Q: The target is a bacterial nucleotidyltransferase domain-containing protein: MKIHGATKTELNKILKRVIDAYQPEKIILFGSYAYGKPDSDSDLDLLIIKKTSDRFIDRWINIRQIVSDPKRSIPFDPIVLTPEEIEERLAMGDQFVEEIIKKGEVLYAA

The starting binder is a nanobody: QVQLQESGGGLVQPGGSLRLSCAASGTGYRFRYAGWYRQAPGKERELVASILGSRSTIYAESVEGRFTISRDNVKNTLYLQMNSLKPEDTAMYYCRDYATDSWGQGTQVTVSS

Modelled complex:
């Protein structure tokens, strides 16, 4: 994990809110903060894995509401996929999901 | 849902350049995780380039060094700059948003004298 200082404090607040309010199965950090060279413009990239029958757009709206913070200075717009969607994409050789699973850092697992 | 529309394709001579654009629309949507794919007649659709975060990109070996994927967060647009084009790059090019697993309808690139 390449996250320090105020960014780590912000990440911990996001994790607590998501875990408490959404109860996901897993949260994975990917992108610059996990395996790249983050800078001041880097996004905080999280994949949230949640068992749900909700449509994709509704999951996305729910998470944005849960983590809404007008004082947040780091860009943050997480993605929510179900375990079934992860499995389907891996079976199809989806490079996006493969990269996250292979190189991402698991921050939470229920 | 997000709607994706590619543009910028066309006919170009070998060695030429093109810049493809993919505009995204939809309630609250922004490109974050996206890629370009291509499909030539009689072949399977293949990955060309992906953005997996602000600093994480992947390129197919056949295009590395010649193509550059980028995005503009203000215009909500994904780009593919294609330089040193070869006849083998002739294909229908599609953009894809990984978050919603949405595809555009494609834009044709033809590299021929």
């Amino acid at each position: 994990m390449k996250i320090h200082g105020a960014t780590k404090t912000e990440l911990n607040k996001i994790l607590k809110r998501v875990i408490d309010a959404y109860q996901p199965e897993k949260i994975i950090l990917f992108g610059s903060y996990a395996y790249g060279k983050p800078d001041s413009d880097s996004d905080l990239d999280l994949l949230i894995i949640k068992k749900t029958s909700d449509r994709f757009i509704d999951r996305w709206i729910n998470i944005r509401q849960i983590v809404s913070d007008p004082k947040r200075s780091i860009p943050f717009d997480p993605i929510v996929l179900t375990p079934e969607e992860i499995e389907e994409r891996l079976a199809m050789g989806d490079q996006f999901v493969e990269e996250i699973i292979k190189k991402g850092e698991v921050l939470y697992a229920a | 849902q997000v709607q994706l529309q590619e543009s910028g394709g066309g006919l170009v001579q070998p060695g030429g350049s093109l810049r493809l654009s993919c505009a995204a629309s939809g309630t609250g949507y922004r490109f974050r995780y996206a890629g370009w794919y291509r499909q030539a007649p009689g072949k399977e659709r293949e990955l060309v380039a992906s953005i997996l975060g602000s600093r994480s990109t992947i390129y197919a070996e056949s295009v590395e060094g010649r193509f550059t994927i980028s995005r503009d967060n203000v215009k909500n647009t994904l780009y593919l700059q294609m330089n040193s084009l070869k006849p083998e790059d002739t294909a229908m090019y599609y953009c894809r948003d990984y978050a919603t697993d949405s595809w555009g309808q494609g834009t044709q690139v033809t590299v021929s004298s």

Where does it sit?

A: Numbering each chain sequentially, it covers an acidic patch (target Asp43, Asp45, Asp77) and nearby hydrophobic side chains (target Phe30, Phe56, Ile79, Phe96). Binder Arg32 and Tyr33 in CDR1 meet the aspartates, CDR2 reaches target Asp39 and Glu99, and CDR3 lies against target Arg89. All structures and binding outcomes here are predictions, with no measurements behind them.

Q: Following R32N+D101Q, how does binding compare with the starting design?

A: It is predicted to be worse. Binder Arg32 forms salt bridges with target Asp43 and Asp77, which neutral asparagine cannot do, while binder Asp101 rests on target Arg89. The mutant has no reliable placement, and either replacement could be responsible.

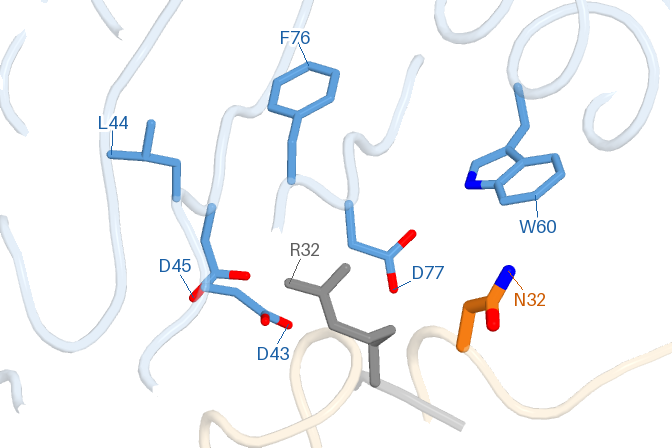
R32N near target Asp43 and Asp77, with the old side chain gray, the new one orange and target residues blue. These views use one predicted model apiece and draw its polar contacts as dashes; the text counts only contacts that most of the models share.

Q: Does R32E+L52T tend to improve or spoil binding?

A: It is predicted to spoil it. Glutamate brings negative charge to the acidic patch, and threonine offers less hydrophobic surface than binder Leu52 lays on target Phe96. Both may contribute, but the mutant's position is uncertain.

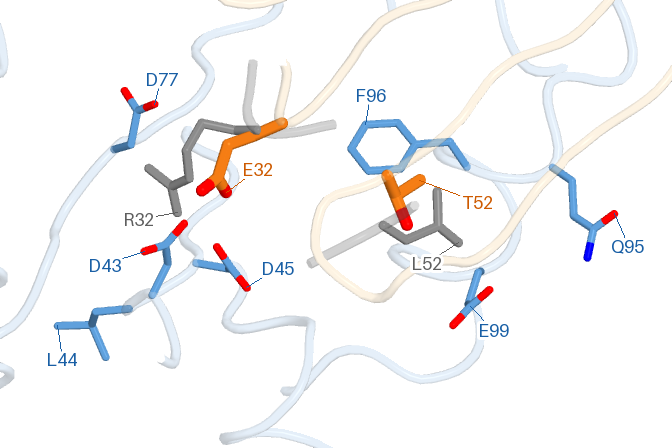
R32E+L52T with target Asp43, Asp77, Phe96 and Glu99.

Q: Is binding increased, decreased or unchanged by S54T+I58R+D101E?

A: Predicted binding is decreased, with no dependable pose. Binder Ser54 and Ile58 only graze the target, and glutamate keeps the charge of binder Asp101 beside target Arg89, so the contacts offer no clear explanation.

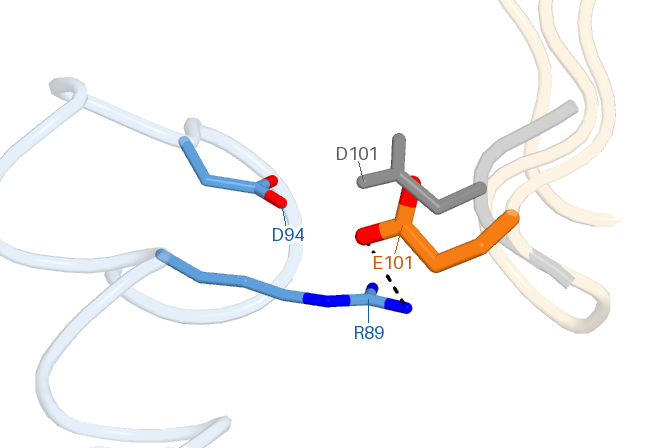
D101E with target Arg89 and Asp94.

Q: How does Y29K+G53N compare?

A: It is expected to bind worse, and its placement is unresolved. Binder Tyr29 has no stable contact to lose. Binder Gly53 just brushes target Asp45, where a side chain might not fit.

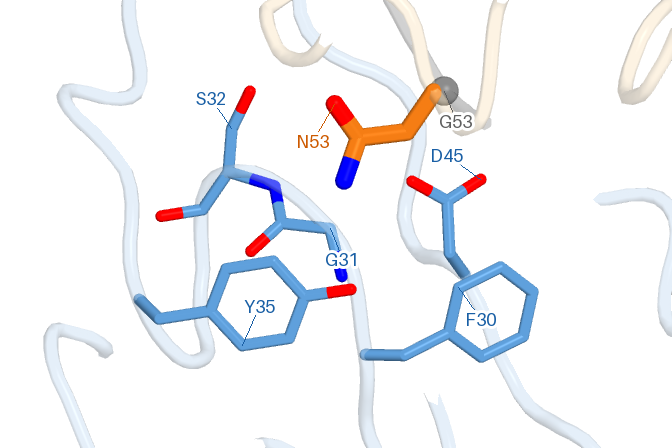
G53N laid onto the earlier design's pose, near target Phe30, Ser32 and Asp45.

Q: Does G28P+S54P+D101N help or hurt?

A: It is predicted to help, and becomes the current lead. Binder Pro28 meets target Trp60, and binder Tyr29 now lies against target Phe56 and Trp60. Binder Pro54 hardly engages, and Asn101 keeps the contact with target Arg89. The new hydrophobic packing plausibly outweighs a lost contact between binder Leu47 and target Gln95, though no single replacement can be credited.

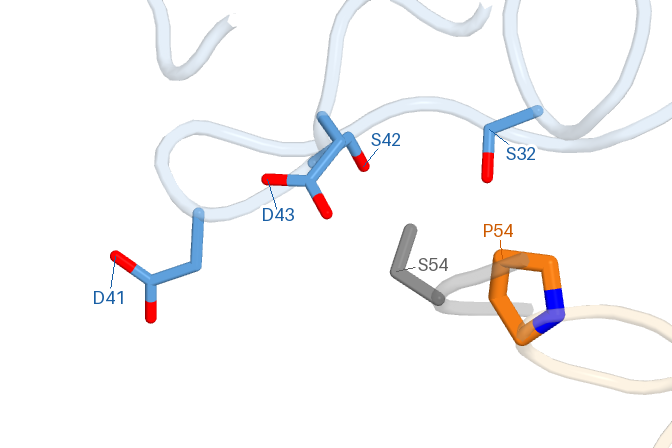
S54P with target Ser32, Ser42 and Asp43.

Q: How would you classify P54S+R55N?

A: Predicted binding is increased, and both replacements carry forward. Binder Pro54 and Arg55 only skim the target. The restored Ser54 hydrogen-bonds to target Asp45 and the backbone of target Asp43, while binder Asn55 bonds to target Asp39 and Ser42. Short polar side chains seem to suit this loop together, even though binder Arg32 loses its salt bridge to target Asp77.

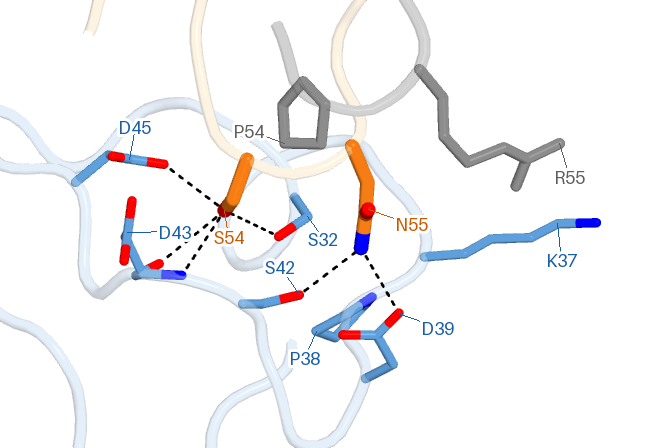
P54S+R55N with target Asp39, Ser42, Asp43 and Asp45.

Q: How does P28L+R32G+R96V compare with the current lead?

A: It is predicted to bind far worse, with no trustworthy pose. Binder Arg32 and Arg96 give up salt bridges, the former to target Asp43 and Asp45, the latter to target Asp94. Binder Pro28, which sits on target Ile57 and Trp60, also goes, so the cause is not isolated.

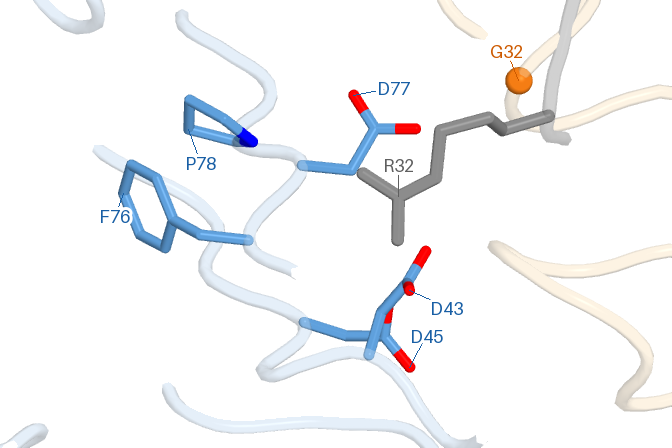
R32G with target Asp43, Asp45 and Asp77.

Q: Does Y29S+N55R+N101S improve or spoil binding?

A: It is expected to spoil it badly, leaving the placement unclear. Serine cannot match the ring of binder Tyr29 against target Phe56 and Trp60, and arginine displaces binder Asn55, the partner of target Asp39 and Ser42. Either loss could matter, as could the replacement beside target Arg89.

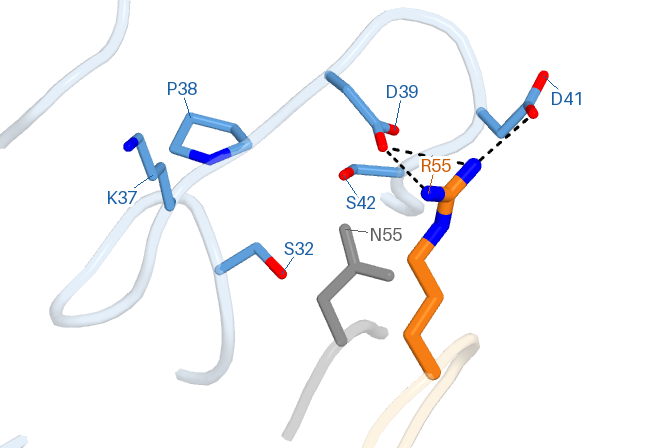
N55R with target Lys37, Asp39 and Ser42.

Q: What is the effect of R32W?

A: Predicted binding is greatly decreased, and no convincing pose emerges. This lone replacement shows that binder Arg32 matters. Like asparagine, glutamate and glycine, tryptophan lacks the positive charge that the target's aspartates appear to need.

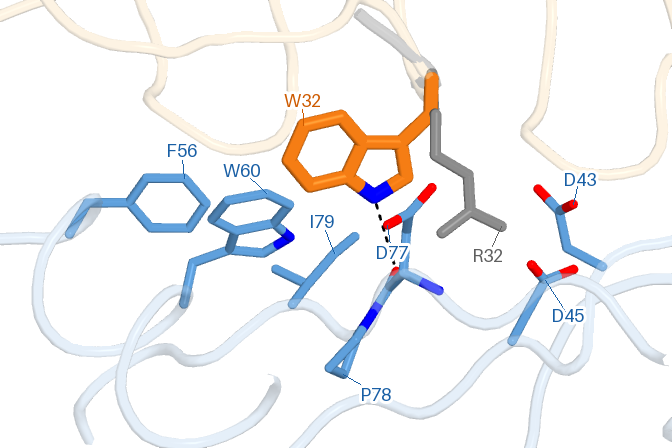
R32W with target Asp43, Asp45 and Asp77.

Q: How does Y33R+L52K+S56N fare?

A: It is predicted to bind far worse. Binder Arg33 gains a salt bridge to target Asp45 but loses the tyrosine's contact with target Ile79. Binder Lys52 leaves target Phe96, Asn56 makes no lasting contact, and Arg32 trades target Asp45 for Asp77. The added charge apparently cannot repay the lost hydrophobic packing.

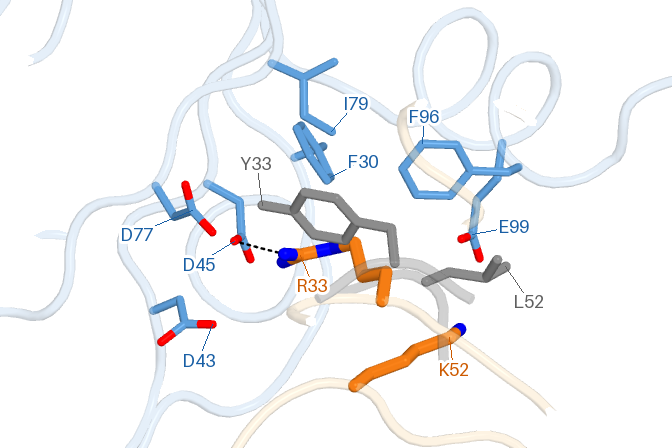
Y33R+L52K with target Phe30, Asp45, Ile79 and Phe96.

Q: Does R30L+G53Y+T100P help or hurt?

A: It is predicted to hurt greatly, with the pose undetermined. Leucine removes the salt bridge from binder Arg30 to target Asp77, tyrosine may crowd target Asp45, and proline replaces binder Thr100 against target Phe56. Their shares cannot be separated.

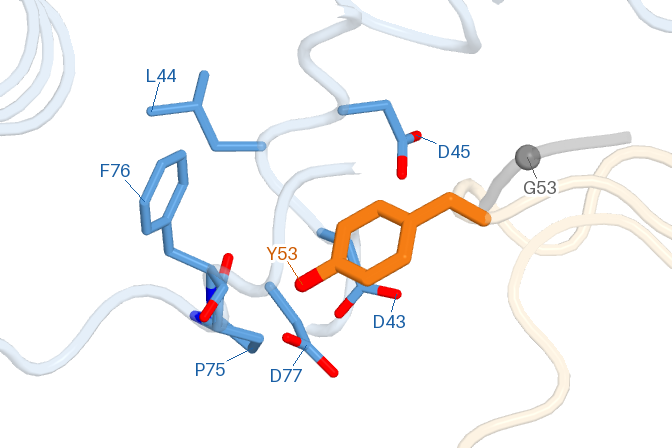
G53Y laid onto the earlier design's pose, near target Asp43, Asp45 and Asp77.

Q: How would you classify Y29F+S54R+T100P?

A: Computed binding is sharply decreased. Binder Phe29 and Pro100 preserve the hydrophobic contacts, and Phe29 adds target Ile57. Binder Arg54, however, only touches target Asp41, losing the serine's hydrogen bonds to target Asp43 and Asp45. That is the likeliest cause.

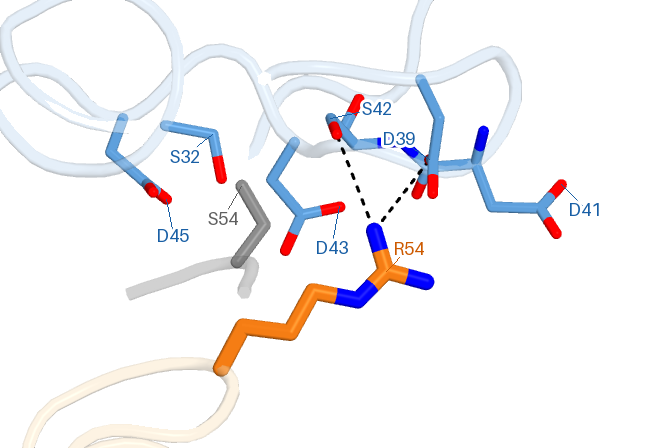
S54R with target Asp41, Asp43 and Asp45.

Q: How does S54Q+I58L compare with the current lead?

A: It is expected to bind worse. Binder Gln54 bonds only to the backbone of target Ser42, perhaps being too long to take the serine's place. Binder Leu58 settles against target Gln95, but binder Arg30 loses its salt bridge to target Asp77.

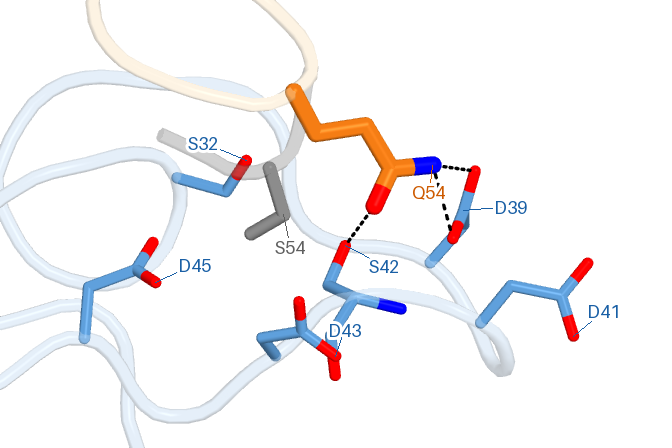
S54Q with target Ser42, Asp43 and Asp45.

Q: Does A99G improve or spoil binding?

A: It is predicted to improve it, giving a new current lead. Binder Gly99 gives up the alanine's contacts with target Phe56 and Ile79 but keeps the backbone hydrogen bond to target Arg89. Binder Ser54 and Ser56 gain hydrogen bonds to target Ser32 and Glu99, respectively. Removing the methyl group may let the nanobody seat itself better.

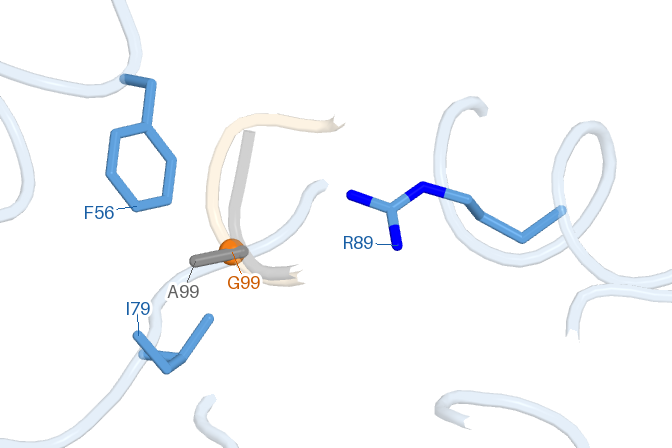
A99G with target Phe56, Ile79 and Arg89.

Q: What is the effect of G53V+S54R+T100L?

A: Predicted binding is greatly decreased, without a credible pose. Valine adds bulk near target Phe30 and Asp45, arginine removes the hydroxyl central to the bonding of binder Ser54, and leucine alters the contact with target Phe56. The first two seem the likelier problems.

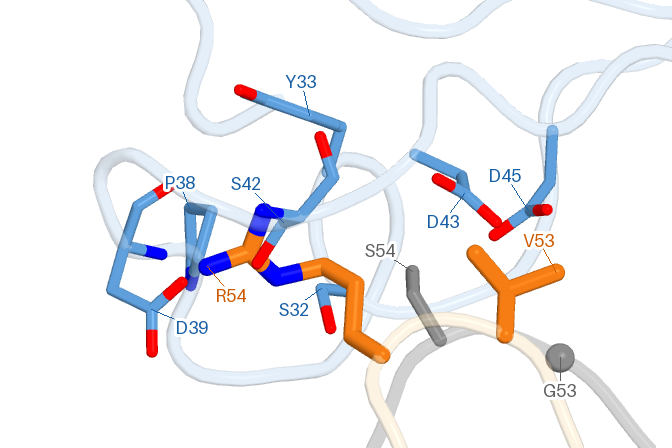
S54R and G53V laid onto the earlier design's pose, near target Ser32, Asp43 and Asp45.

Q: How does I58K+N101L compare?

A: It is predicted to bind better, and becomes the current lead. Where binder Ile58 only grazes target Gln95, Lys58 forms a salt bridge with target Glu99. Binder Leu101 still rests on target Arg89. Binder Arg96 loses its salt bridge to target Asp94, but also its unfavorable closeness to target Arg89. The new charge pair may help, though neither replacement appears alone.

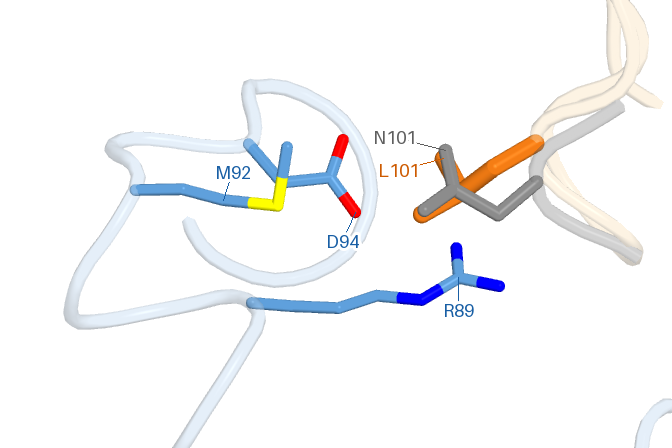
N101L with target Arg89, Met92 and Asp94.

Q: Does N55G help or hurt?

A: It is predicted to hurt greatly. Binder Asn55 touches target Ser32 and hydrogen-bonds to target Ser42 and the backbone of target Lys37, and glycine keeps none of this. Binder Ser54 also loses hydrogen bonds, and new contacts elsewhere do not compensate. The asparagine probably holds this part of CDR2 in place.

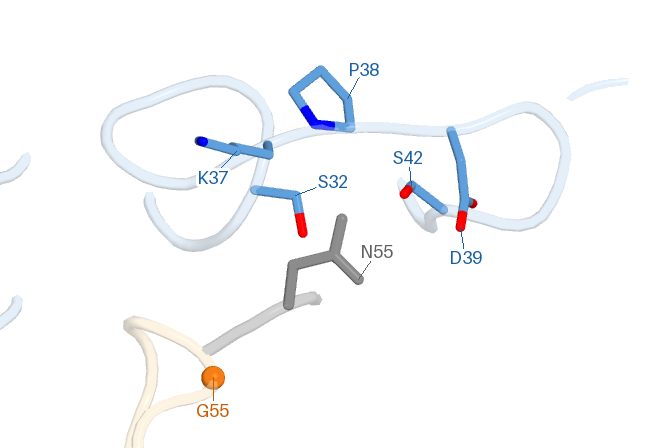
N55G with target Ser32, Lys37 and Ser42.

Q: How would you classify Y33R+S50D+G99S?

A: Predicted binding is sharply decreased, and the placement is unreliable. Arginine removes the ring of binder Tyr33 from target Phe30, Ile79 and Phe96. Aspartate adds charge near target Gln95, and serine restores a side chain where glycine outperforms alanine. Any of them could contribute.

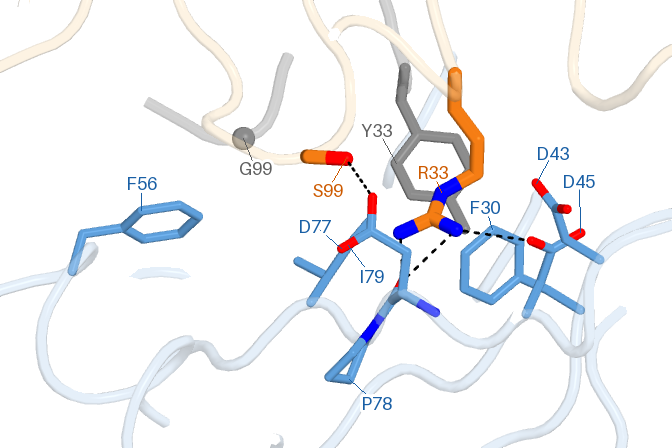
Y33R and G99S with target Phe30, Asp45, Phe56 and Ile79.

Q: Which design is best overall?

A: The one carrying G28P+R55N+I58K+A99G+D101L relative to the start. It is predicted to bind far better, with a confidently modelled interface.

Its sequence is: QVQLQESGGGLVQPGGSLRLSCAASGTPYRFRYAGWYRQAPGKERELVASILGSNSTKYAESVEGRFTISRDNVKNTLYLQMNSLKPEDTAMYYCRDYGTLSWGQGTQVTVSS

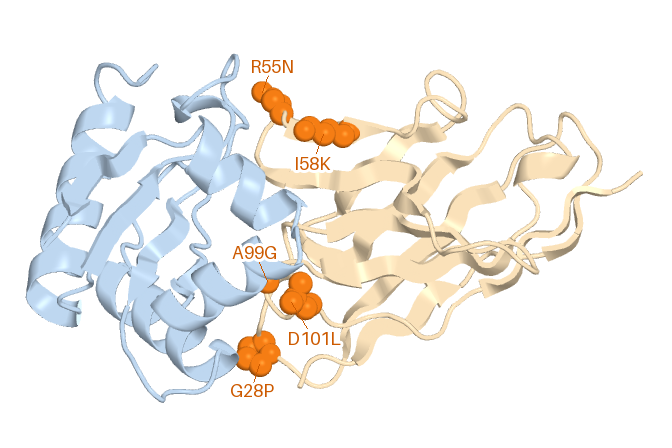
The final complex, with the target pale blue, the binder pale orange and side chains that differ from the start as orange spheres.

Q: What does this target want from a binder?

A: The predictions favor arginine at binder position 32 for the acidic patch, asparagine at 55 for the polar loop around target Ser42, and glycine at 99. Single replacements support each of these.

Combined replacements and contacts suggest the rest. Binder Tyr33 both covers target Phe30, Ile79 and Phe96 and bonds to target Asp45, while binder Leu52 adds packing on target Phe96. An aromatic ring at binder position 29, with Pro28 beside it, suits target Phe56 and Trp60. Binder Ser54 supplies a compact hydrogen-bond network, and binder Lys58 pairs with target Glu99.

The predictions disfavor losing the charge at binder position 32 or the side chain at 55. Less directly, they argue against side chains at 53, long ones at 54, and charged ones at 33 or 52, even though the target surface is acidic.